# Nanobody Edits at the Helix and Acidic-Loop Site of a GyrI-like Protein

Target, a GyrI-like domain-containing protein from unclassified Oceanotoga: MNMSPKFVRLESFNVLGFRYFGKNENNEISDLWTKFHLEIKKYKEFINKDKIGLCSKANINGDFEYICGIILNEEEKIDLKNMVSKKVISNDYIVFKHVGKVEKLDKTYEEIKKWFINSKVNFDDDYDFEYYGKGYKNDEDDSVIYIYYPIKNEDVLD

Starting design, a nanobody (VHH) of 118 residues: QVQLVQSGGGLVQAGGSLRLSCAASVRSLSGVSLGWYRQAPGKQRELVADITYDGSTDYADSGKGRFTISRDNAKNTVYLQMNRLKPEDTAVYYCHAFGRYRRRINAWGQGTQVTVSS

Computed backbone of the complex, before any changes:
């Protein structure tokens, strides 16, 4: 499948949600999302906010940080018990579109990998994230998830 | 970081065979895709074969029908069987382990030289 990613600049934002650190060998990230959805529905002002899955680069032991949460602008400084807040700085991204059920995300990530290997785009592998916005339809075949990879401004097009 | 240790390779005459191995330092290959890439001098790294997390295989045209990728989940190892080798198969071969959704892995092996003499 040929992908047609787009280049986007985002201003900084905050992620408020639940944090996991580990290898995800026992579906811990899936469990994290389940716990998060149960908690966030207690707050009517937040239940319909767009969701994000923020994933760090794995360390030398293969452990990585994952935060599932809602997106807040910089002015929204909200602390909830048992949740963490993490700032994502202003950055440029290459954005890939996933169409389909969540269970097919691994296939989309395989295609993204192939795209990068065949391209000269340099990305900053410090983090990436899944964006669950208005097109996300709870695991429907036409559901949309956007996947953001930060890129180096000076090397966007080699 | 996950380590990939490659073995096999070397010098072989055209028409010969080699088997490359790559062992991954993981508890399980569940959710992990594995692949073989090669890079000849002055050329870009190119796909040779991969076997995705669900067992699907994909082969580049240059080796299709001659090369076979397989994996041994008990040994966390991927293999590339290369038959009827040609001088144009001469390259450094790299294994690659990848996972994102269920596993966070993006690792390359150290590379092994394959040289096919005419």
């Amino acid at each position: 499948m040929n992908m047609s990613p787009k280049f986007v600049r985002l201003e900084s934002f905050n992620v408020l949600g639940f944090r996991y650190f580990g290898k995800n060998e026992n579906n811990e990230i899936s469990d994290l999302w389940t716990k998060f959805h149960l908690e966030i529905k207690k707050y009517k002002e937040f239940i319909n906010k767009d969701k994000i899955g923020l994933c760090s680069k794995a360390n030398i032991n293969g452990d990585f940080e994952y935060i599932c949460g809602i997106i807040l602008n910089e002015e929204e400084k909200i602390d909830l018990k048992n949740m963490v807040s993490k700032k994502v700085i202003s950055n440029d991204y290459i954005v890939f579109k996933h169409v389909g059920k969540v269970e097919k995300l691994d296939k989309t990530y395989e295609e993204i990998k192939k795209w990068f290997i065949n391209s000269k785009v340099n990305f900053d592998d410090d983090y990436d994230f899944e964006y669950y916005g208005k097109g996300y339809k709870n695991d429907e075949d036409d559901s949309v998830i956007y996947i953001y990879y930060p890129i180096k401004n000076e090397d966007v097009l080699d | 970081q996950v380590q990939l240790v490659q073995s096999g390779g070397g010098l072989v005459q055209a028409g010969g065979s080699l088997r490359l191995s790559c062992a991954a330092s993981v508890r399980s290959l569940s959710g992990v895709s594995l692949g073989w890439y090669r890079q000849a001098p002055g050329k870009q790294r190119e796909l040779v074969a991969d076997i995705t997390y669900d067992g699907s295989t994909d082969y580049a045209d240059s080796g299709k029908g001659r090369f076979t990728i397989s994996r041994d989940n008990a040994k966390n190892t991927v293999y590339l069987q290369m038959n009827r080798l040609k001088p144009e198969d001469t390259a450094v071969y790299y294994c690659h382990a990848f996972g994102r959704y269920r596993r966070r892995i993006n690792a390359w092996g150290q590379g092994t030289q394959v040289t096919v003499s005419s």

Numbering runs sequentially along each chain and does not follow an antibody scheme.

The site on the target combines three kinds of surface. One is a helical face running from Asp106 to Ile117, which carries Tyr109, Glu110, Ile112 and Lys113. The second is a group of loops around Asn24 and Lys57 to Gly62. The third is an acidic region that includes Asp124, Asp125, Asp126, Asp128 and Glu130. Positive, negative, aromatic and greasy groups therefore lie close together.

In the starting design, CDR3 makes most of the contacts. Binder Arg100 and Arg104 form salt bridges with the target's acidic residues, Phe98 packs against the helix, and Tyr101 lies along Leu105, Asp106 and Tyr109. In CDR2, Asp50 pairs with target Lys114 and Tyr53 packs on Asp106. Ser33 in CDR1 hydrogen-bonds to Glu110.

All structures and binding effects here are computed predictions, not laboratory measurements. Each variant is compared with the parent, meaning the best design at that point.

## 1. F98W

The variant replaces Phe98, in CDR3, with tryptophan. The edit is computed to be highly favorable, and it is carried into the parent.

In the starting design, Phe98 packs on target Tyr109, Glu110 and Lys113. Trp98 stays on Tyr109 and Lys113, reaches Ile112 and Phe123, and adds a side-chain hydrogen bond to the backbone of Tyr109. Asp50 and Asp58 lose their salt bridges with Lys114, so the gain comes despite losses in CDR2. A likely reason is that tryptophan offers a larger aromatic surface plus a polar group that phenylalanine lacks.

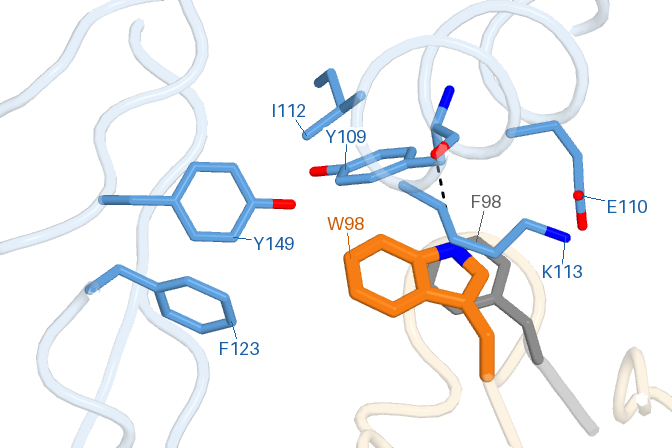
Close-up of F98W, with the old side chain in gray, the new one in orange, and target residues Tyr109, Glu110, Ile112, Lys113, Phe123 and Tyr149 in blue. Each close-up shows one of several predicted models, with close polar atoms joined by dashes; the description keeps to bonds found in a majority of the models.

## 2. D50N

This variant changes Asp50, in CDR2, to asparagine. The edit is predicted to be harmful, and the parent stays unchanged.

In the parent, Asp50 forms a salt bridge with target Lys113 while sitting near the like-charged Glu110. Asn50 keeps only a hydrogen bond to Lys113. Removing the negative charge should ease the repulsion from Glu110, but it also removes the attraction to the lysine. The inference is that the attraction matters more.

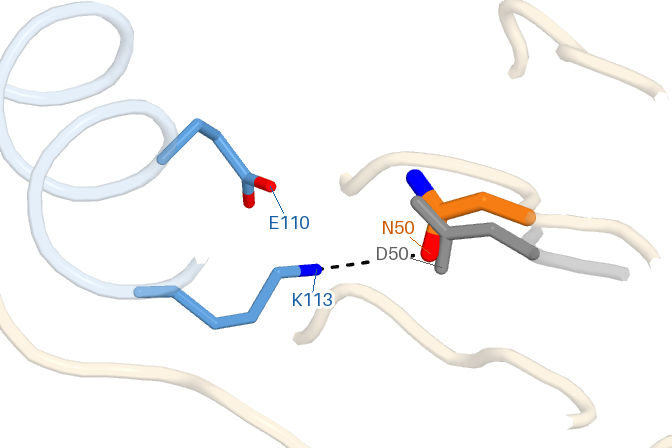
Close-up of D50N, with target residues Glu110 and Lys113.

## 3. T52N/W98F

Two edits come together here: Thr52 in CDR2 becomes asparagine, and Trp98 returns to phenylalanine. The pair is computed to be strongly unfavorable, so neither edit is kept.

At position 52, both side chains make only marginal contact with target Glu110. At position 98, the hydrogen bond to the Tyr109 backbone disappears, along with packing on Ile112 and Phe123. Binder Gln1 also loses its packing on Lys57. The loss of tryptophan's larger surface is a plausible main cause, in keeping with the earlier F98W result, but this variant cannot rule out a cost from Asn52.

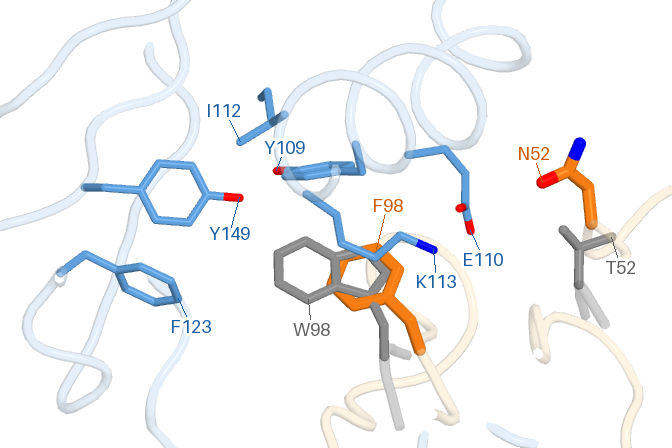
Close-up of T52N/W98F, with target residues Tyr109, Glu110, Ile112, Lys113, Phe123 and Tyr149.

## 4. R103G

Arg103, in CDR3, is replaced by glycine. The variant is predicted to be helpful, and Gly103 joins the parent.

The result is not obvious from the contacts. Arg103 forms a salt bridge with target Glu25, whereas Gly103 only grazes Ala58 and Phe64. Elsewhere, Thr52 now packs on Glu110, Arg100 on Cys55, and Arg104 on Asp125, though Arg104 leaves Phe64. These neighboring gains may outweigh the lost salt bridge, which suggests that a positive charge at position 103 is dispensable.

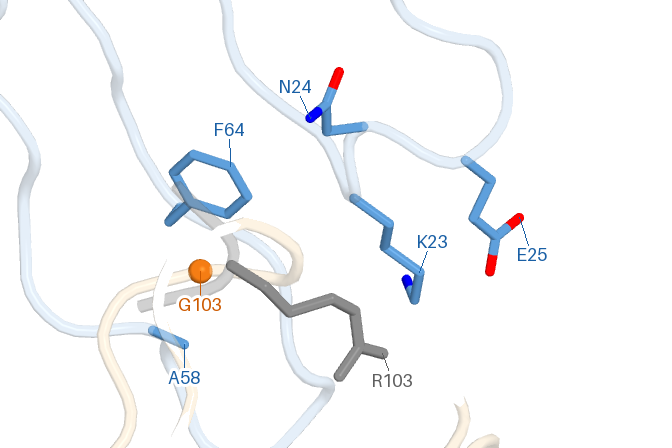
Close-up of R103G, with target residues Lys23, Asn24, Glu25, Ala58 and Phe64.

## 5. G103Q

The same position now goes from glycine to glutamine. The edit is predicted to be harmless, with no clear change in either direction, and the parent keeps Gly103.

Gln103 gains a side-chain hydrogen bond to the backbone of target Asn24. Meanwhile, Arg100 gives up its packing on Cys55 and both its packing and hydrogen bond with Tyr109, in exchange for a salt bridge and packing with Asp106. The new polar contact and the losses at Arg100 may roughly cancel.

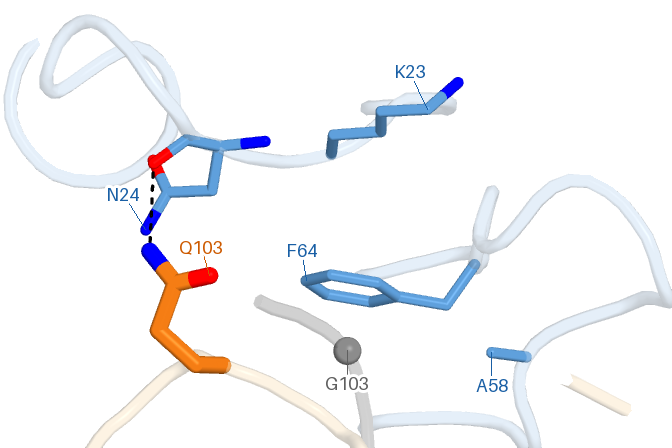
Close-up of G103Q, with target residues Lys23, Asn24, Ala58 and Phe64.

## 6. Y101D

Tyr101, in CDR3, becomes aspartate. Like the previous variant, this one is computed to be about neutral, and the parent is unchanged.

Tyr101 packs on target Leu105, Asp106 and Tyr109, and its backbone hydrogen-bonds to Asn24. Asp101 keeps the backbone bond but loses the packing and brings a negative charge close to Asp106. Arg104 gains a backbone-to-backbone hydrogen bond with Ser56, which may offset part of the cost. The tyrosine ring therefore appears to contribute little overall.

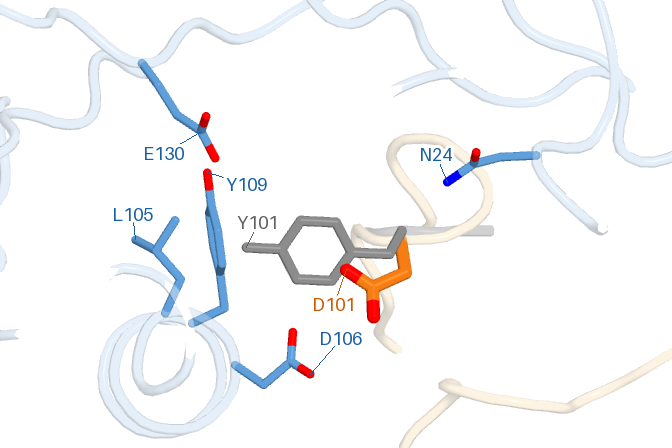
Close-up of Y101D, with target residues Asn24, Leu105, Asp106, Tyr109 and Glu130.

## 7. R100L/Y101N

This variant joins two neighboring CDR3 edits: Arg100 to leucine and Tyr101 to asparagine. Together they are predicted to be harmful, and the parent stands.

Arg100 packs on target Cys55 and Tyr109, hydrogen-bonds to Tyr109, and forms salt bridges with Asp128 and Glu130. Leu100 has no steady contact with the target. Asn101 does hydrogen-bond to Asn24, and Arg102 picks up a salt bridge with Glu130, but Arg104 loses its own with Asp125. Leucine cannot supply the positive charge that the acidic residues attract, a probable reason for the decline, although the two edits are not separated here.

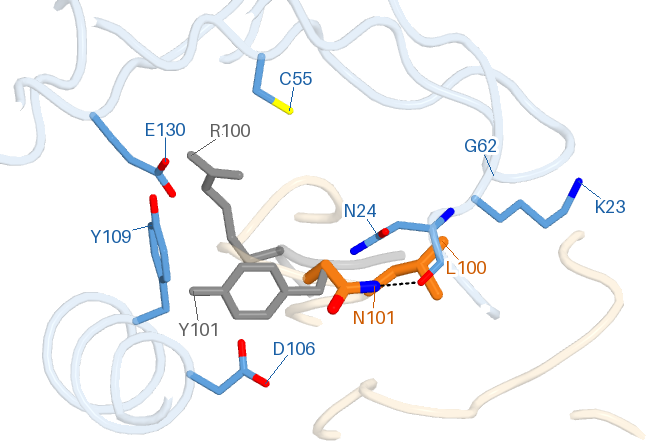
Close-up of R100L/Y101N, with target residues Lys23, Asn24, Cys55, Gly62, Asp106, Tyr109 and Glu130.

## 8. I105T

Ile105, late in CDR3, is changed to threonine. The edit is computed to be unfavorable, and isoleucine remains in the parent.

Direct contact explains little: Ile105 only grazes target Ala58, and Thr105 makes no steady contact at all. The larger changes are in neighboring residues. Arg104 loses hydrogen bonds to the backbones of Ala58 and Asp125, although it gains others around Ser56, Ala58 and Phe64. Ser25 also loses its hydrogen bond to the backbone of Ile60. The effect may therefore be indirect.

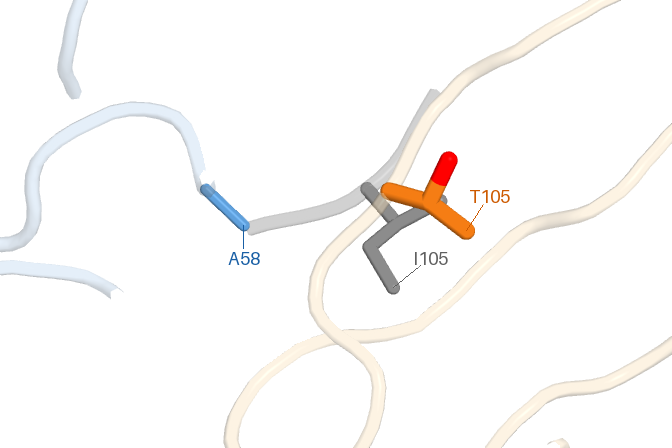
Close-up of I105T, with target residue Ala58.

## 9. S33K

Here Ser33, in CDR1, becomes lysine. The variant is predicted to be strongly harmful and is set aside.

Ser33 hydrogen-bonds to target Glu110. Lys33 forms a salt bridge with that same residue, but its positive charge also lies close to Lys113. The modelled pose shifts, and Asp50 loses its salt bridge with Lys113, as do Gln3 and Ser25 their contacts with Ile60. A larger, positively charged side chain beside a target lysine is a reasonable explanation for the loss.

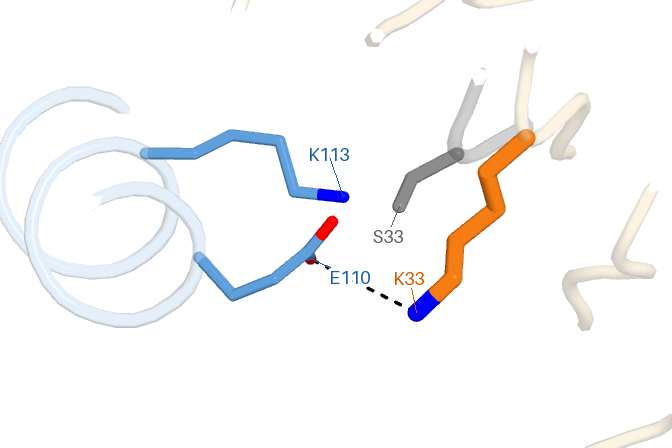
Close-up of S33K, with target residues Glu110 and Lys113.

## 10. Y53S

Tyr53, in CDR2, is cut down to serine. This edit is computed to be unfavorable, so the parent keeps tyrosine.

Tyr53 packs on target Asp106 and Glu110, while Ser53 has no steady contact. The pose shifts as well. Arg27 gains contacts with Ile60 and Asn61, but Gln1 loses its contacts with Lys57 and Gln3 its packing on Ile60. Serine is probably too small to replace the surface that tyrosine covers.

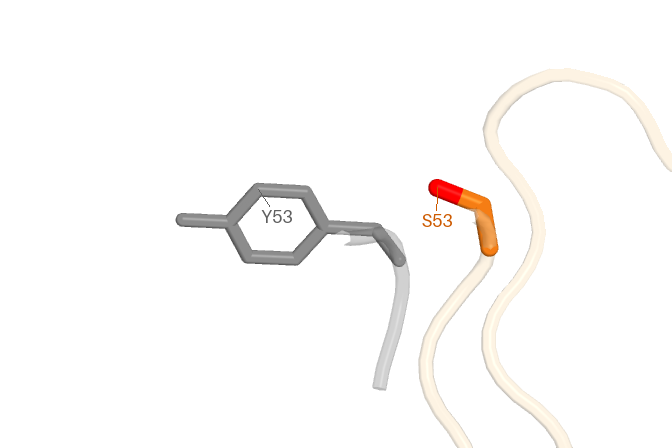
Close-up of Y53S, with the old binder laid onto the new pose and no target residue close enough to be drawn.

## 11. R104Y

Arg104, in CDR3, is replaced by tyrosine. The edit is predicted to be very harmful, and arginine stays.

In the parent, Arg104 forms salt bridges with target Asp125 and Asp128, and its side chain hydrogen-bonds to the backbone of Asp125. Tyr104 keeps the packing on Lys57 and Asp125 and has backbone-to-backbone hydrogen bonds with Ser56 and Ala58, but the salt bridges are gone. Since much of the other contact survives, the missing positive charge is the likeliest cause.

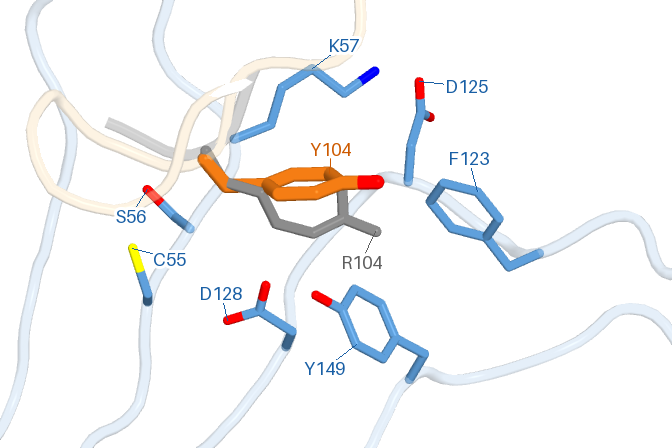
Close-up of R104Y, with target residues Cys55, Ser56, Lys57, Phe123, Asp125, Asp128 and Tyr149.

## 12. V26R/T52D

Two edits are made together: Val26 in CDR1 becomes arginine, and Thr52 in CDR2 becomes aspartate. The combination is computed to be strongly unfavorable, and the parent is retained.

Arg26 packs on target Ile60, where Val26 has only slight contact with Ile60, Asn61 and Gly62. Asp52 swaps Thr52's packing on Glu110 for a nearby like charge. Gln1, Gln3 and Ser25 all lose contacts with the target. Repulsion between Asp52 and Glu110 probably contributes, but the share due to each edit is unknown.

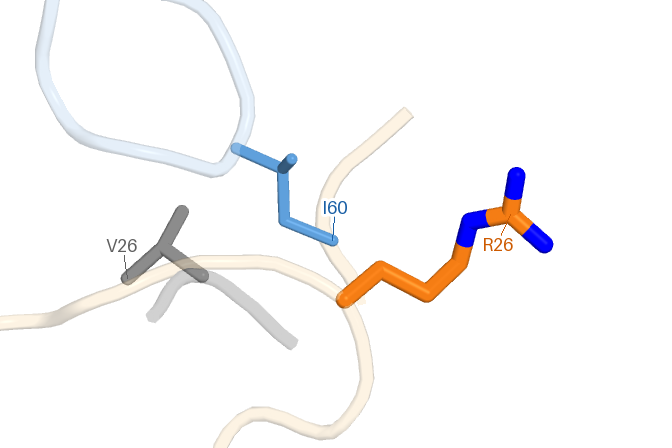
Close-up of V26R, with the old binder laid onto the new pose and target residue Ile60 drawn.

## 13. D50E/Y101S

This variant pairs Asp50 to glutamate in CDR2 with Tyr101 to serine in CDR3. Together the edits are predicted to be helpful, and both enter the parent.

Glu50 preserves the salt bridge with target Lys113 and the negative charge, even though it too lies close to Glu110. Ser101 gives up the packing on Leu105, Asp106 and Tyr109 but keeps the backbone hydrogen bond to Asn24. Nearby, Arg102 gains packing on Asn24 and a side-chain hydrogen bond to its backbone. The smaller serine may leave room for that contact, but the improvement cannot be assigned to either edit alone.

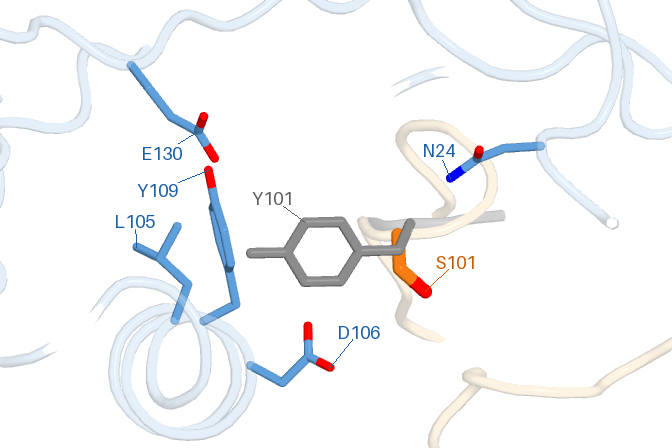
Close-up of Y101S, with target residues Asn24, Leu105, Asp106, Tyr109 and Glu130.

## 14. R100L

Arg100 is changed to leucine, this time without a companion edit. The variant is computed to be strongly unfavorable, and Arg100 remains.

The model does not settle on a reliable placement for this variant, so its new contacts cannot be described. What is at stake is clear from the parent: Arg100 packs on target Cys55, Tyr109 and Asp128, hydrogen-bonds to Tyr109, and forms salt bridges with Asp128 and Glu130. An uncharged leucine cannot make those salt bridges, which probably accounts for much of the loss.

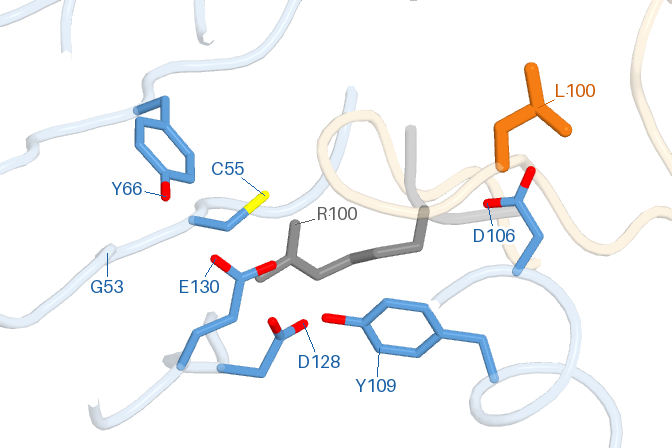
Close-up of R100L, with target residues Gly53, Cys55, Tyr66, Asp106, Tyr109, Asp128 and Glu130.

## 15. Y53R

Tyr53 is now replaced by arginine. The edit is predicted to be harmful, and the parent does not change.

Tyr53 packs on target Asp106 and Lys107, and its side chain hydrogen-bonds to the backbone of Lys107. Arg53 forms a salt bridge with Asp106 but loses those contacts. Arg27 also loses its salt bridge with Glu25. One new charge pair apparently does not make up for the mixed aromatic and polar contact of tyrosine.

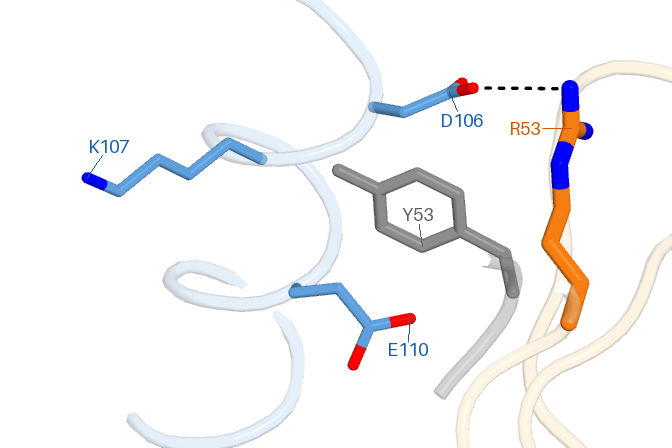
Close-up of Y53R, with target residues Asp106, Lys107 and Glu110.

## 16. T52S/I105Y

The edits here are Thr52 to serine in CDR2 and Ile105 to tyrosine in CDR3. As a pair they are computed to be strongly unfavorable, and neither is adopted.

Ser52 loses the packing that Thr52 makes on target Glu110, consistent with its smaller side chain. Tyr105 only grazes Gly62, where Ile105 only grazes Ala58. Gln3 also leaves Ile60, and Arg27 no longer packs on Lys23. These changes seem modest beside the size of the predicted loss, and the two edits cannot be told apart.

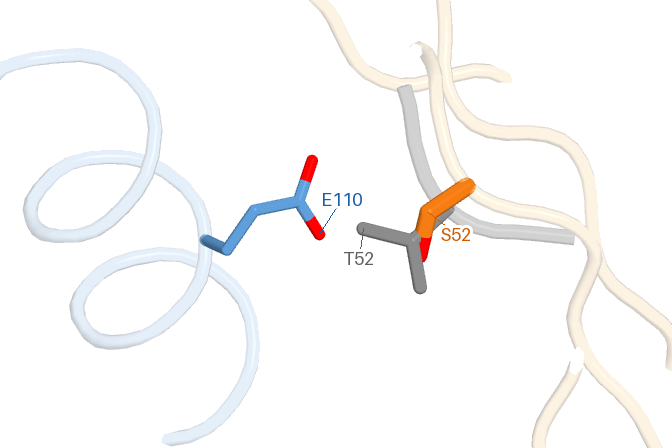
Close-up of T52S, with target residue Glu110.

## The final design

The best design overall is the parent left standing after the last variant. It carries D50E, F98W, Y101S and R103G, and is predicted to be far better than the starting design.

Final design: QVQLVQSGGGLVQAGGSLRLSCAASVRSLSGVSLGWYRQAPGKQRELVAEITYDGSTDYADSGKGRFTISRDNAKNTVYLQMNRLKPEDTAVYYCHAWGRSRGRINAWGQGTQVTVSS

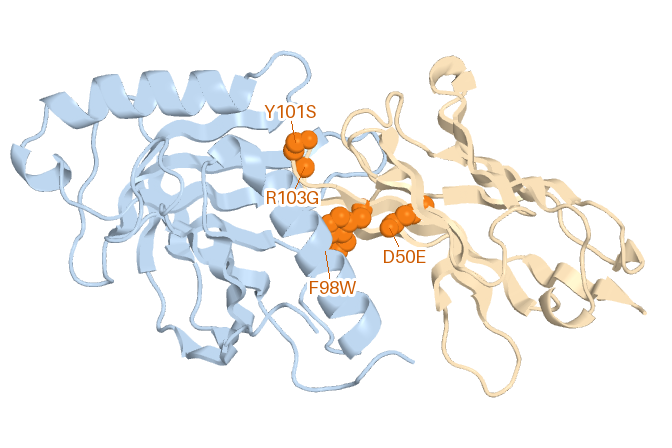
The whole final complex, with the target in pale blue, the binder in pale orange, and the side chains that differ from the start shown as orange spheres.

## What this target wants from a binder

The predictions favor a CDR3 that brings positive charge to the target's acidic region. Arg104 is best kept, since tyrosine loses its salt bridges there. Arg100 is also best kept: leucine fares badly both alone and beside an edit at position 101.

Against the helix, the predictions favor a large aromatic at position 98, with tryptophan ahead of phenylalanine. Position 53 suits tyrosine, as neither a small serine nor a charged arginine replaces it well.

Position 50 wants a negative charge facing target Lys113. Asparagine is predicted to be worse than aspartate, while glutamate is acceptable in a helpful pair, though its own effect is unproven. At position 33, the small, polar serine is favored over lysine, which brings positive charge near Lys113.

Other positions call for more caution. Position 101 tolerates the loss of its tyrosine ring, and serine appears in the final design, but its separate benefit is unknown. Position 103 does not need arginine; glycine and glutamine perform about equally. Ile105 is best left alone, although its slight contacts do not explain why. Thr52 is also a sensible choice to keep, but every edit there came with another, so the evidence is indirect.

The main things to avoid are removing the arginines that face the acidic residues, placing positive charge near Lys113, and shrinking the aromatic contacts on the helix. A new salt bridge is not enough by itself: Lys33 and Arg53 each gain one, yet both variants are predicted to be worse.